Tuning a nanobody against a TusD-family sulfur relay protein

The target is a DsrE/DsrF/TusD family protein from Teredinibacter turnerae: MRFLVSINAAPESATAQTSLEFTERLLQANHTITLLFFYADGVRNADSGSAISARWAALISQYSLTALCCSNSAAEHALTSAGSLTAGFEIGGIAQLTTTAAVDAERCVTFGTRTGHAAL

The starting binder is this nanobody: QVQLQESGGGLVQAGGSLRLSCTTSGLTSGTYVMSWFRQAPGEEREFVGAIMPATGETDYADSVKGRFTISRDNAKNTFYLQMNSLKTEDTAVYYCAALDLIYGPINILRTYWGQGTQVTVSS

Backbone model:
């Protein structure tokens, strides 16, 4: 199956760890990740200073994944300067998110909190 | 059930303006991305613009950037496309769409589509 995975969970959360493990298991089961999309606090998973970012980078490189950070969220977290994002992550707009969803992905899974406001 | 209904299409002269509306019902989560697509006869459906209310992110196709603006009502059940400086090339059926970013268990990805509204730009 073709999956769109979206993440708004901060890197220190158990939910962010679960999102990485879920993505890894999908790929090991021969599913396709059409897009990894990080927004709100989730963009901090791509911060080069966060421990989880290296694990994401390895997965992105191994499976040639497309990983986008929401432009507004990245700006709000000061992740738009050179060296701020871990290699493999890109700044992206929601045009690619919506086009991927309209044409390519079969499933969408969002990791984060509904009550964290970014979800609701 | 989710339903989207476009309105506001019609005939307009080049250089004119038109505002499309998309009325939504059954959207129970604040995690939707709302977008507009268009399709001219014999062509593939083309991305026009989108808004993600949770982050304030907007994005537009290069062909409409600076001319089209997406907005929503404060009540959050109506979604608009303001089209200014219209060109004959903007003639198409315009569709509103909602992408549901459901938090929780794996679901079938659902992009919800309206039935479309015709926009015709005459020279």
């Amino acid at each position: 199956m073709r999956f769109l995975v979206s993440i708004n969970a901060a890197p220190e959360s158990a939910t962010a760890q679960t999102s990485l493990e879920f993505t890894e298991r999908l790929l090991q089961a021969n599913h396709t990740i059409t897009l990894l999309f990080f927004y709100a606090d989730g963009v901090r998973n791509a911060d080069s200073g966060s421990a989880i970012s290296a694990r994401w980078a390895a997965l992105i490189s191994q499976y040639s994944l497309t990983a986008l950070c929401c432009s507004n969220s990245a700006a709000e977290h000061a992740l738009t300067s050179a060296g701020s994002l871990t290699a493999g992550f890109e700044i992206g707009g929601i045009a690619q998110l919506t086009t991927t969803a309209a044409v390519d992905a079969e499933r969408c899974v969002t990791f984060g909190t509904r009550t964290g406001h970014a979800a609701l | 059930q989710v339903q989207l209904q476009e309105s506001g299409g019609g005939l307009v002269q080049a250089g004119g303006s038109l505002r499309l509306s998309c009325t939504t019902s059954g959207l129970t989560s604040g995690t939707y991305v709302m977008s507009w697509f268009r399709q001219a006869p014999g062509e593939e459906r083309e991305f026009v613009g989108a808004i993600m209310p949770a982050t304030g992110e907007t994005d537009y196709a290069d062909s409409v950037k600076g001319r089209f603006t997406i907005s929503r009502d404060n009540a959050k059940n109506t979604f608009y496309l303001q089209m200014n400086s219209l060109k004959t090339e903007d003639t198409a059926v315009y569709y509103c769409a909602a992408l549901d970013l459901i938090y929780g268990p794996i679901n079938i990805l659902r992009t919800y589509w309206g039935q479309g509204t015709q926009v015709t730009v005459s020279s």

Numbering runs sequentially along each chain, not by an antibody scheme. The binder's CDR1, CDR2 and framework cover the target's helix from Ile94 to Ala102, with CDR2 also reaching target Tyr39, Cys70 and Asn72. CDR3 follows the target's strand from Arg107 to Phe111 into the next loop. Nothing here is measured; every structure and outcome is a prediction. Each variant is built on the baseline, meaning the best design so far.

T55L replaces a CDR2 threonine that rests on target Cys70. As long as it is included, the binder is predicted to outbind the starting design, so this becomes the baseline. Leu55 lies against target Tyr39 and keeps the backbone hydrogen bond to target Asn72. A larger, nonpolar side chain probably suits the aromatic ring.

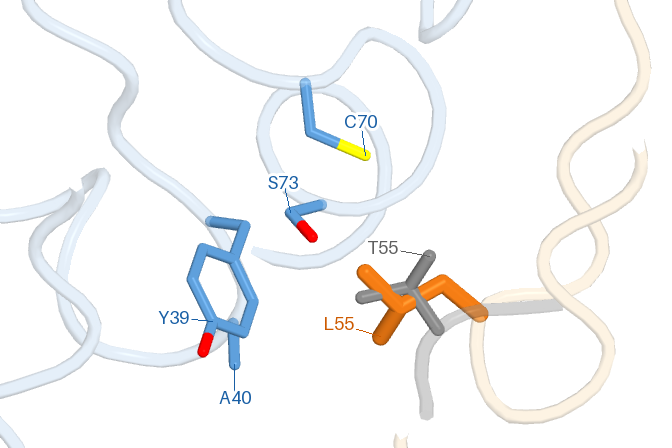
T55L, with the old side chain gray, the new one orange, and target Tyr39, Ala40, Cys70 and Ser73 blue. Dashes in these pictures mark polar contacts in a single prediction; the text goes by what most predictions agree on, which may be fewer bonds.

V33I and G104S change a valine against target Thr98 and a glycine grazing target Gly112. Relative to the baseline, they leave the predicted association about the same and are not kept. Ile33 meets target Ile94 and Leu97 instead, perhaps an even trade, while Ser104 stays peripheral.

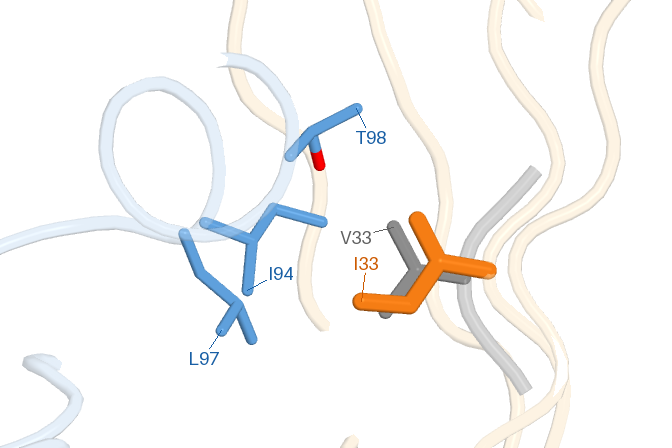
V33I beside target Ile94, Leu97 and Thr98.

L55T removes the leucine on target Tyr39, while N107D changes an asparagine skimming the target strand. According to the structural model, the pair decreases binding, so the baseline stands. Thr55 still reaches Tyr39, and Asp107 forms a backbone hydrogen bond with target Cys108. Either lost nonpolar surface or the added charge could be responsible.

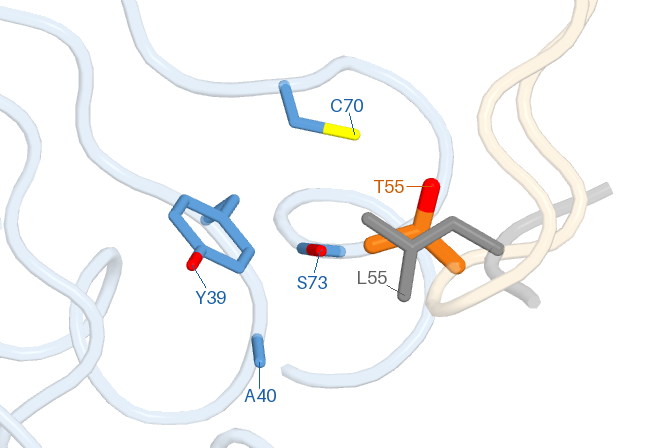
L55T beside target Tyr39, Ala40 and Cys70.

S35A and L55H alter a serine just brushing target Thr98 and that same leucine. The computed call on binding is unfavorable, and both are dropped. The binder shifts, with His55 engaging target Ala119 and Leu120 while CDR2 loses contacts with target Tyr39, Asn72 and Ile94. Unseating CDR2 is the likely cost.

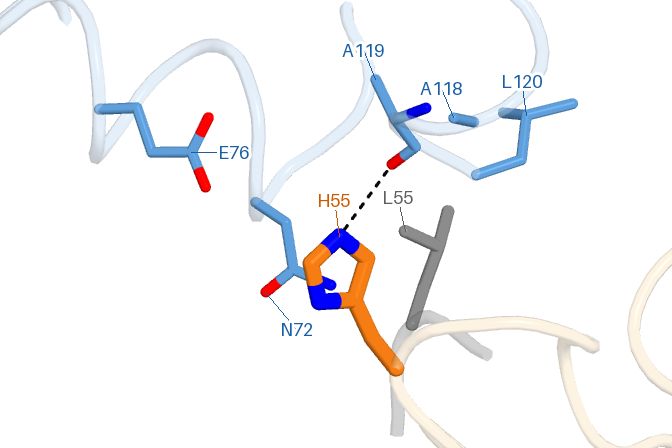
L55H near target Asn72, Ala119 and Leu120, with the old binder overlaid on the new pose.

L99W, I106L and I108D all fall in CDR3. Leu99 sits on target Leu97 and Ala101, while the isoleucines lightly touch the target strand. Modeling suggests that the binder roughly retains its affinity, so the baseline stays. Trp99 covers more surface and Asp108 forms a salt bridge with target Arg107, but binder Met52 leaves target Tyr39 and Ile94. The gains and losses may cancel.

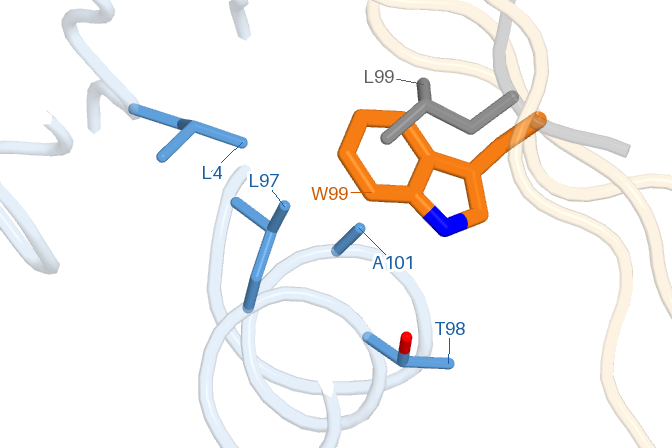
L99W among target Leu4, Leu97, Thr98 and Ala101.

S35L, A54L and N107E replace the serine near target Thr98, an alanine without a steady partner, and the asparagine beside the target strand. With all three included, the binder is expected to fall far short of the baseline, and they are discarded. The variant cannot be placed on the target reliably, so contacts cannot identify the cause.

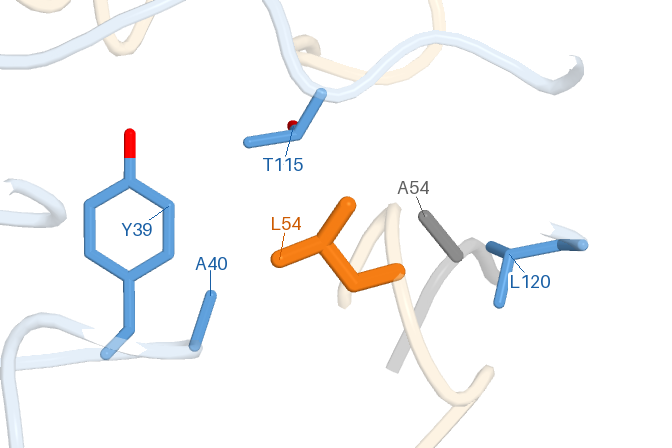
A54L near target Tyr39, Thr115 and Leu120, with the variant overlaid on the earlier pose.

I106V, N107V and L109A change the segment along the target strand. Ile106 and Asn107 make glancing contact, while Leu109 presses on target Cys108 and bonds to its backbone. Relative to the baseline, the set strengthens the predicted association and is carried forward. Val106 meets target Phe111, Ala109 keeps the backbone bond, and binder Val107 and Gly104 pair with the backbones of target Thr110 and Gly112. Valine favors extended conformations, so the segment may align better as a strand, though no single mutation can take the credit.

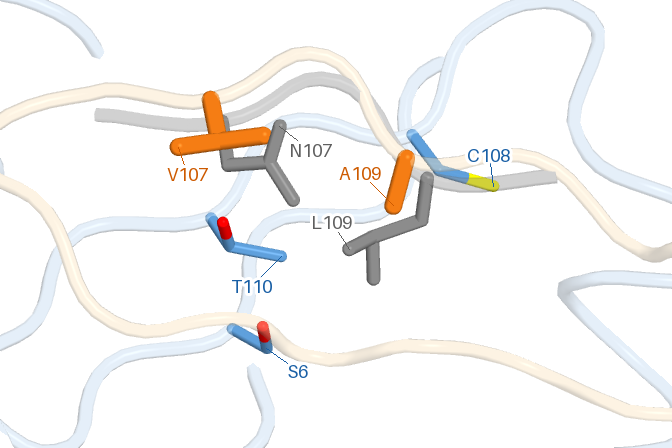
L109A and N107V beside target Ser6, Cys108 and Thr110.

T31N and I102G replace a CDR1 threonine on target Tyr39 and an isoleucine grazing target Thr110. According to the structural model, they increase binding, and both join the baseline. Asn31 adds a hydrogen bond to Tyr39. Gly102 has no steady partner, but binder Pro105 now pairs with the backbone of target Gly112. The new polar contact, a more flexible CDR3, or both may help.

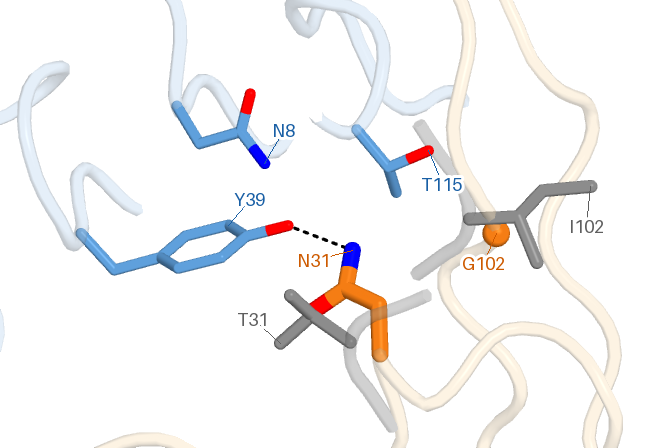
T31N and I102G with target Asn8, Tyr39 and Thr115.

D59I and Y103R replace an aspartate hydrogen-bonded to the backbone of target Ile94 and Ala95, and a tyrosine brushing target Thr113. The predicted verdict is strongly unfavorable, and neither stays. Ile59 touches the same residues without bonding, Arg103 hardly engages, and binder Met52 and Leu55 leave target Tyr39. Aspartate probably caps the exposed backbone NH groups at the start of the target helix, which isoleucine cannot do.

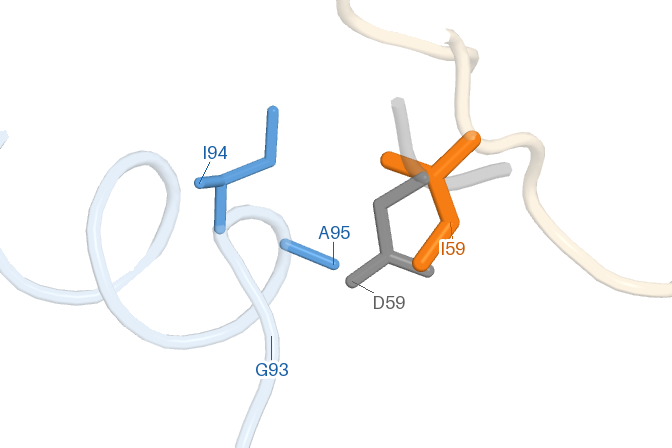
D59I beside target Gly93, Ile94 and Ala95.

S35N, E57Q and I108T come next. Binder Ser35 lies on target Thr98, binder Glu57 hydrogen-bonds to target Ser71 and Asn72, and binder Ile108 rests on target Arg107. Modeling suggests a large loss of affinity, so the baseline holds. Asn35 gains a hydrogen bond to Thr98, but Gln57 no longer bonds to Asn72, Thr108 makes only faint contact, and binder Val33 leaves the target helix. The damage may be spread across these sites.

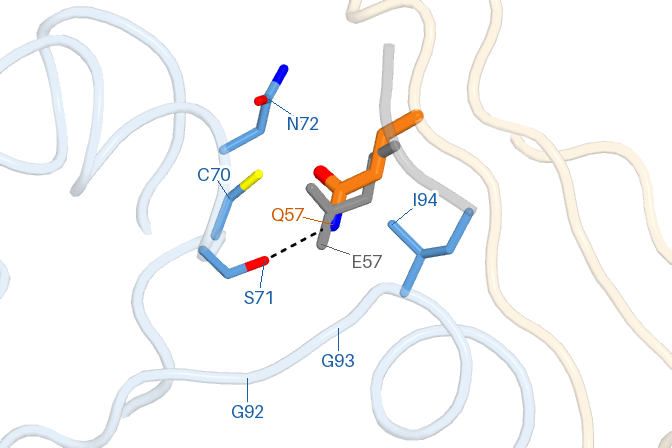
E57Q beside target Ser71, Asn72 and Ile94.

V33P alone replaces the valine against target Ile94 and Thr98. As long as it is present, the binder is predicted to underperform the baseline, so valine stays. Pro33 touches target Ile94 and Leu120, while hydrogen bonds from binder Asn31 to target Tyr39 and from binder Glu57 to the target's Asn72 side chain disappear. Proline is rigid and lacks a backbone NH, so it may distort its surroundings.

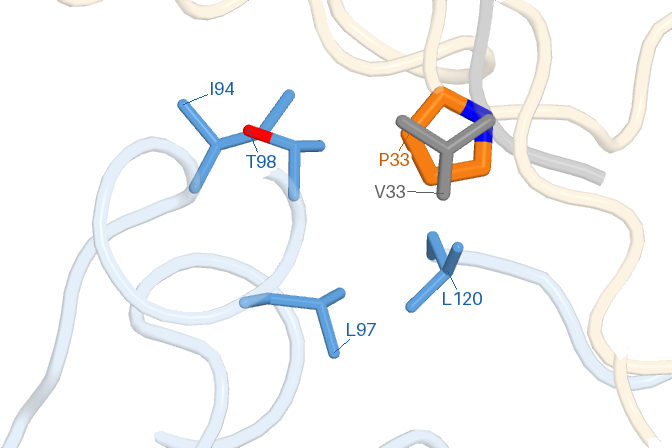
V33P among target Ile94, Thr98 and Leu120.

I51Y and P105Q change an isoleucine at the fringe of target Ile94 and the proline paired with target Gly112. They make no clear difference to the predicted association and are not adopted. Tyr51 stays marginal and Gln105 keeps the backbone bond, suggesting that neither side chain contributes much.

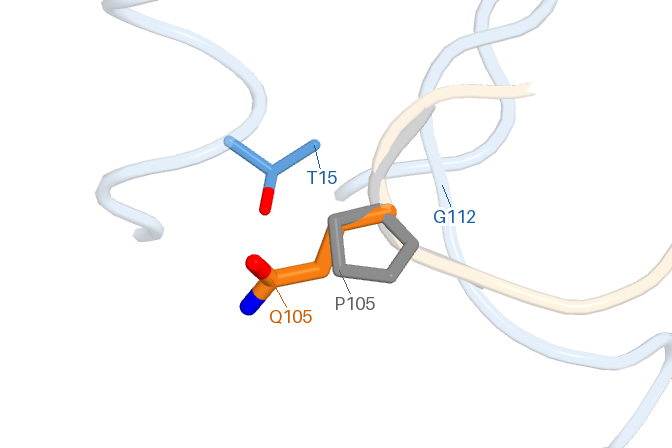
P105Q near target Thr15 and Gly112.

T58S and D59K alter a threonine skimming target Ile94 and the aspartate at the start of the target helix. In the structural model, binding decreases, and the pair is dropped. Ser58 remains peripheral, while Lys59 touches target Ile94 and Ala95 without bonding. Lysine's charged side chain cannot accept hydrogen bonds, which fits the capping explanation.

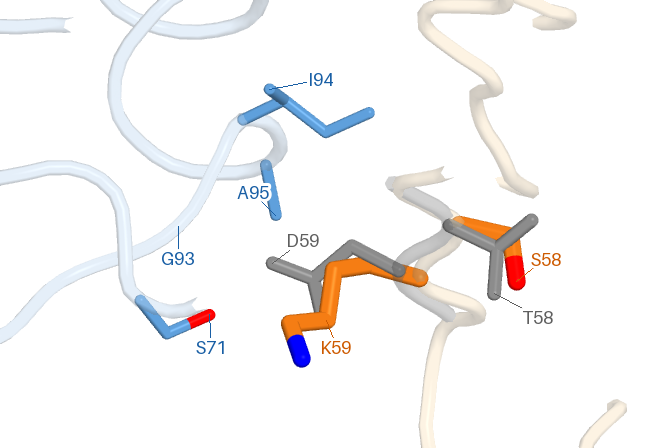
D59K and T58S beside target Ser71, Ile94 and Ala95.

E57D shortens the glutamate bonded to target Ser71 and Asn72. The computed call is neutral, and glutamate stays. Asp57 touches target Asn72 and Ile94 but loses the hydrogen bonds, so the contacts do not explain the tolerance. Perhaps the retained charge matters more than those particular bonds.

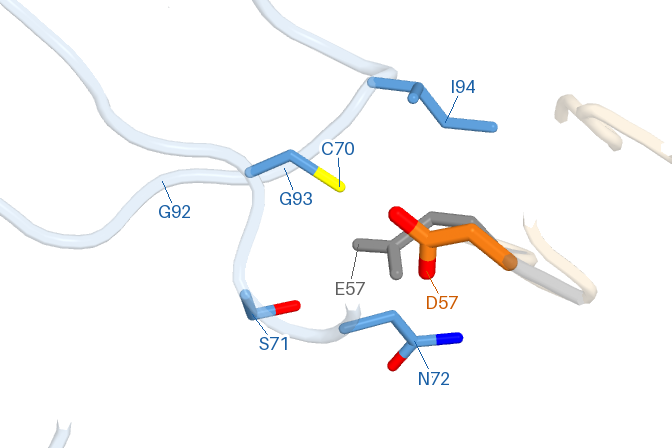
E57D beside target Ser71, Asn72 and Ile94.

D59R, L101Y and I108M replace the aspartate on the target helix, a leucine on target Tyr39, and the isoleucine on target Arg107. Modeling suggests that affinity falls sharply, and none is kept. Arg59 bonds to target Ser71 instead of the helix backbone, Tyr101 turns toward target Leu97 and Leu120, and Met108 additionally reaches target Val109. Losing the cap and loosening the hold on Tyr39 may outweigh the new contacts.

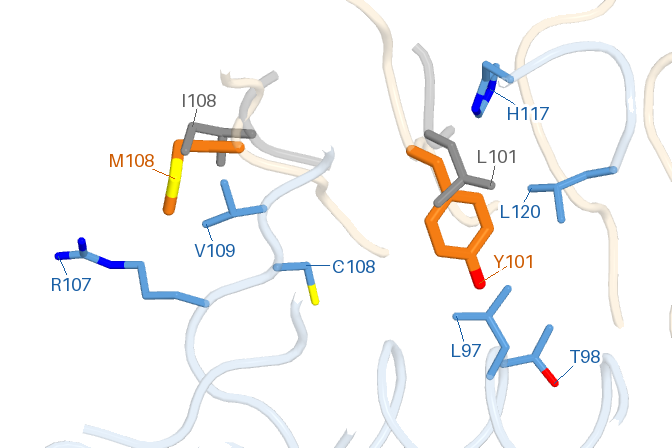
L101Y and I108M with target Leu97, Arg107, Val109 and Leu120.

L55T and A109L restore starting residues in place of the leucine on target Tyr39 and Ala40 and the alanine on target Cys108. With both included, the binder is expected to underperform, so the baseline is unchanged. Thr55 loses the backbone bond to target Asn72. Leu109 touches more surface, but its backbone partner switches from target Cys108 to Glu106, so its bulk may disturb the strand pairing.

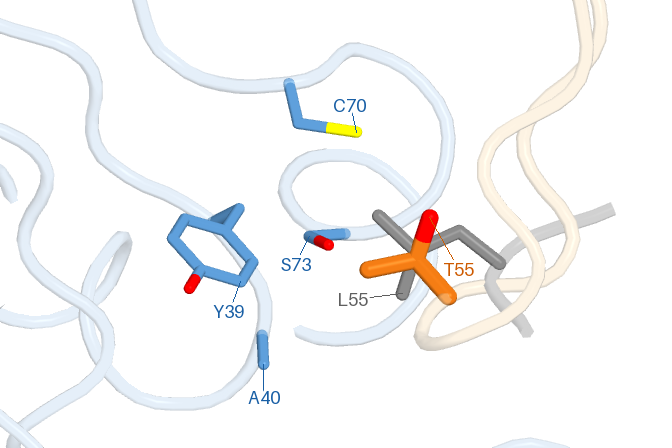
L55T beside target Tyr39, Ala40 and Cys70.

Y103L and T111I change CDR3 residues that only graze the target, at Thr113 and at Ala101 and Ala102 respectively. Relative to the baseline, they strengthen the predicted association, and both are kept. Leu103 settles on target Gly116 and Ile111 on those alanines, while binder Ser35, Phe37 and Phe47 gain contacts with target Thr98. Isoleucine plausibly suits the alanine methyl groups, though its effect is not isolated.

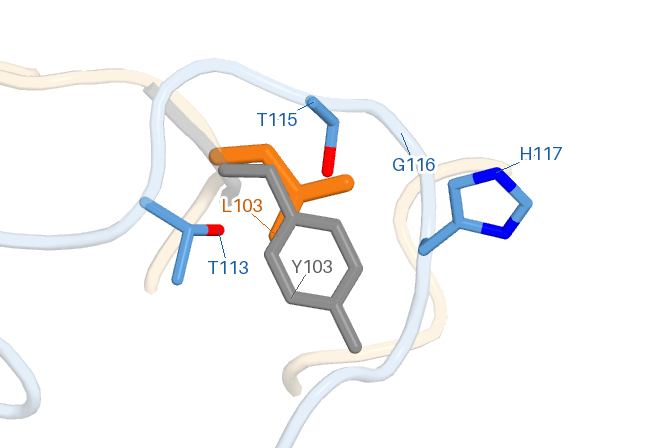
Y103L beside target Thr113, Thr115, Gly116 and His117.

That variant is the best overall and is predicted to bind far better than the start. It carries T31N, T55L, I102G, Y103L, I106V, N107V, L109A and T111I: QVQLQESGGGLVQAGGSLRLSCTTSGLTSGNYVMSWFRQAPGEEREFVGAIMPALGETDYADSVKGRFTISRDNAKNTFYLQMNSLKTEDTAVYYCAALDLGLGPVVIARIYWGQGTQVTVSS

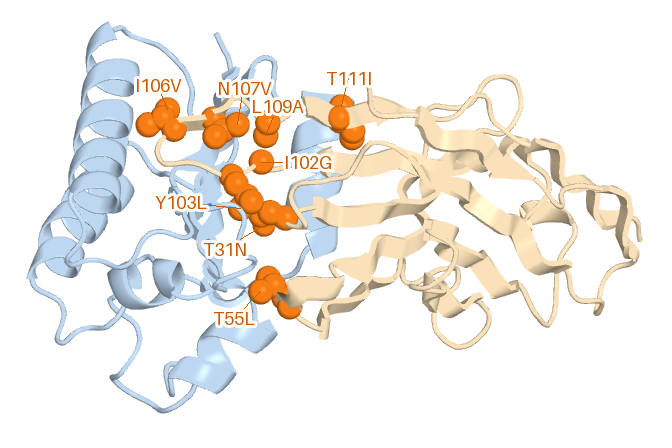
The final complex, with the target pale blue, the binder pale orange, and side chains that differ from the start as orange spheres.

Over the target helix, the predictions favor a mostly nonpolar cover from binder Val33, Phe37, Phe47, Ala50, Leu99, Ile111 and Trp113, with small, polar Ser35 bonding to target Thr98 and Asp59 positioned to cap the helix. Around target Tyr39, they favor nonpolar Met52, Leu55 and Leu101 on the binder, plus a hydrogen-bonding Asn31. Near target Asn72, either acidic residue serves at binder position 57. Along the target strand, they favor backbone pairing by a CDR3 with compact Val106, Val107 and Ala109, with Ile108 lying on target Arg107.

The predictions disfavor proline at binder position 33. They also go against every variant that replaces Asp59, swaps Leu55 for a more polar residue, changes Ser35 or removes the charge at 57, although those mutations always come with others. Extra bulk or a new salt bridge is no guarantee of a predicted gain, so avoid adding contacts at the expense of CDR2's seating or CDR3's backbone pairing.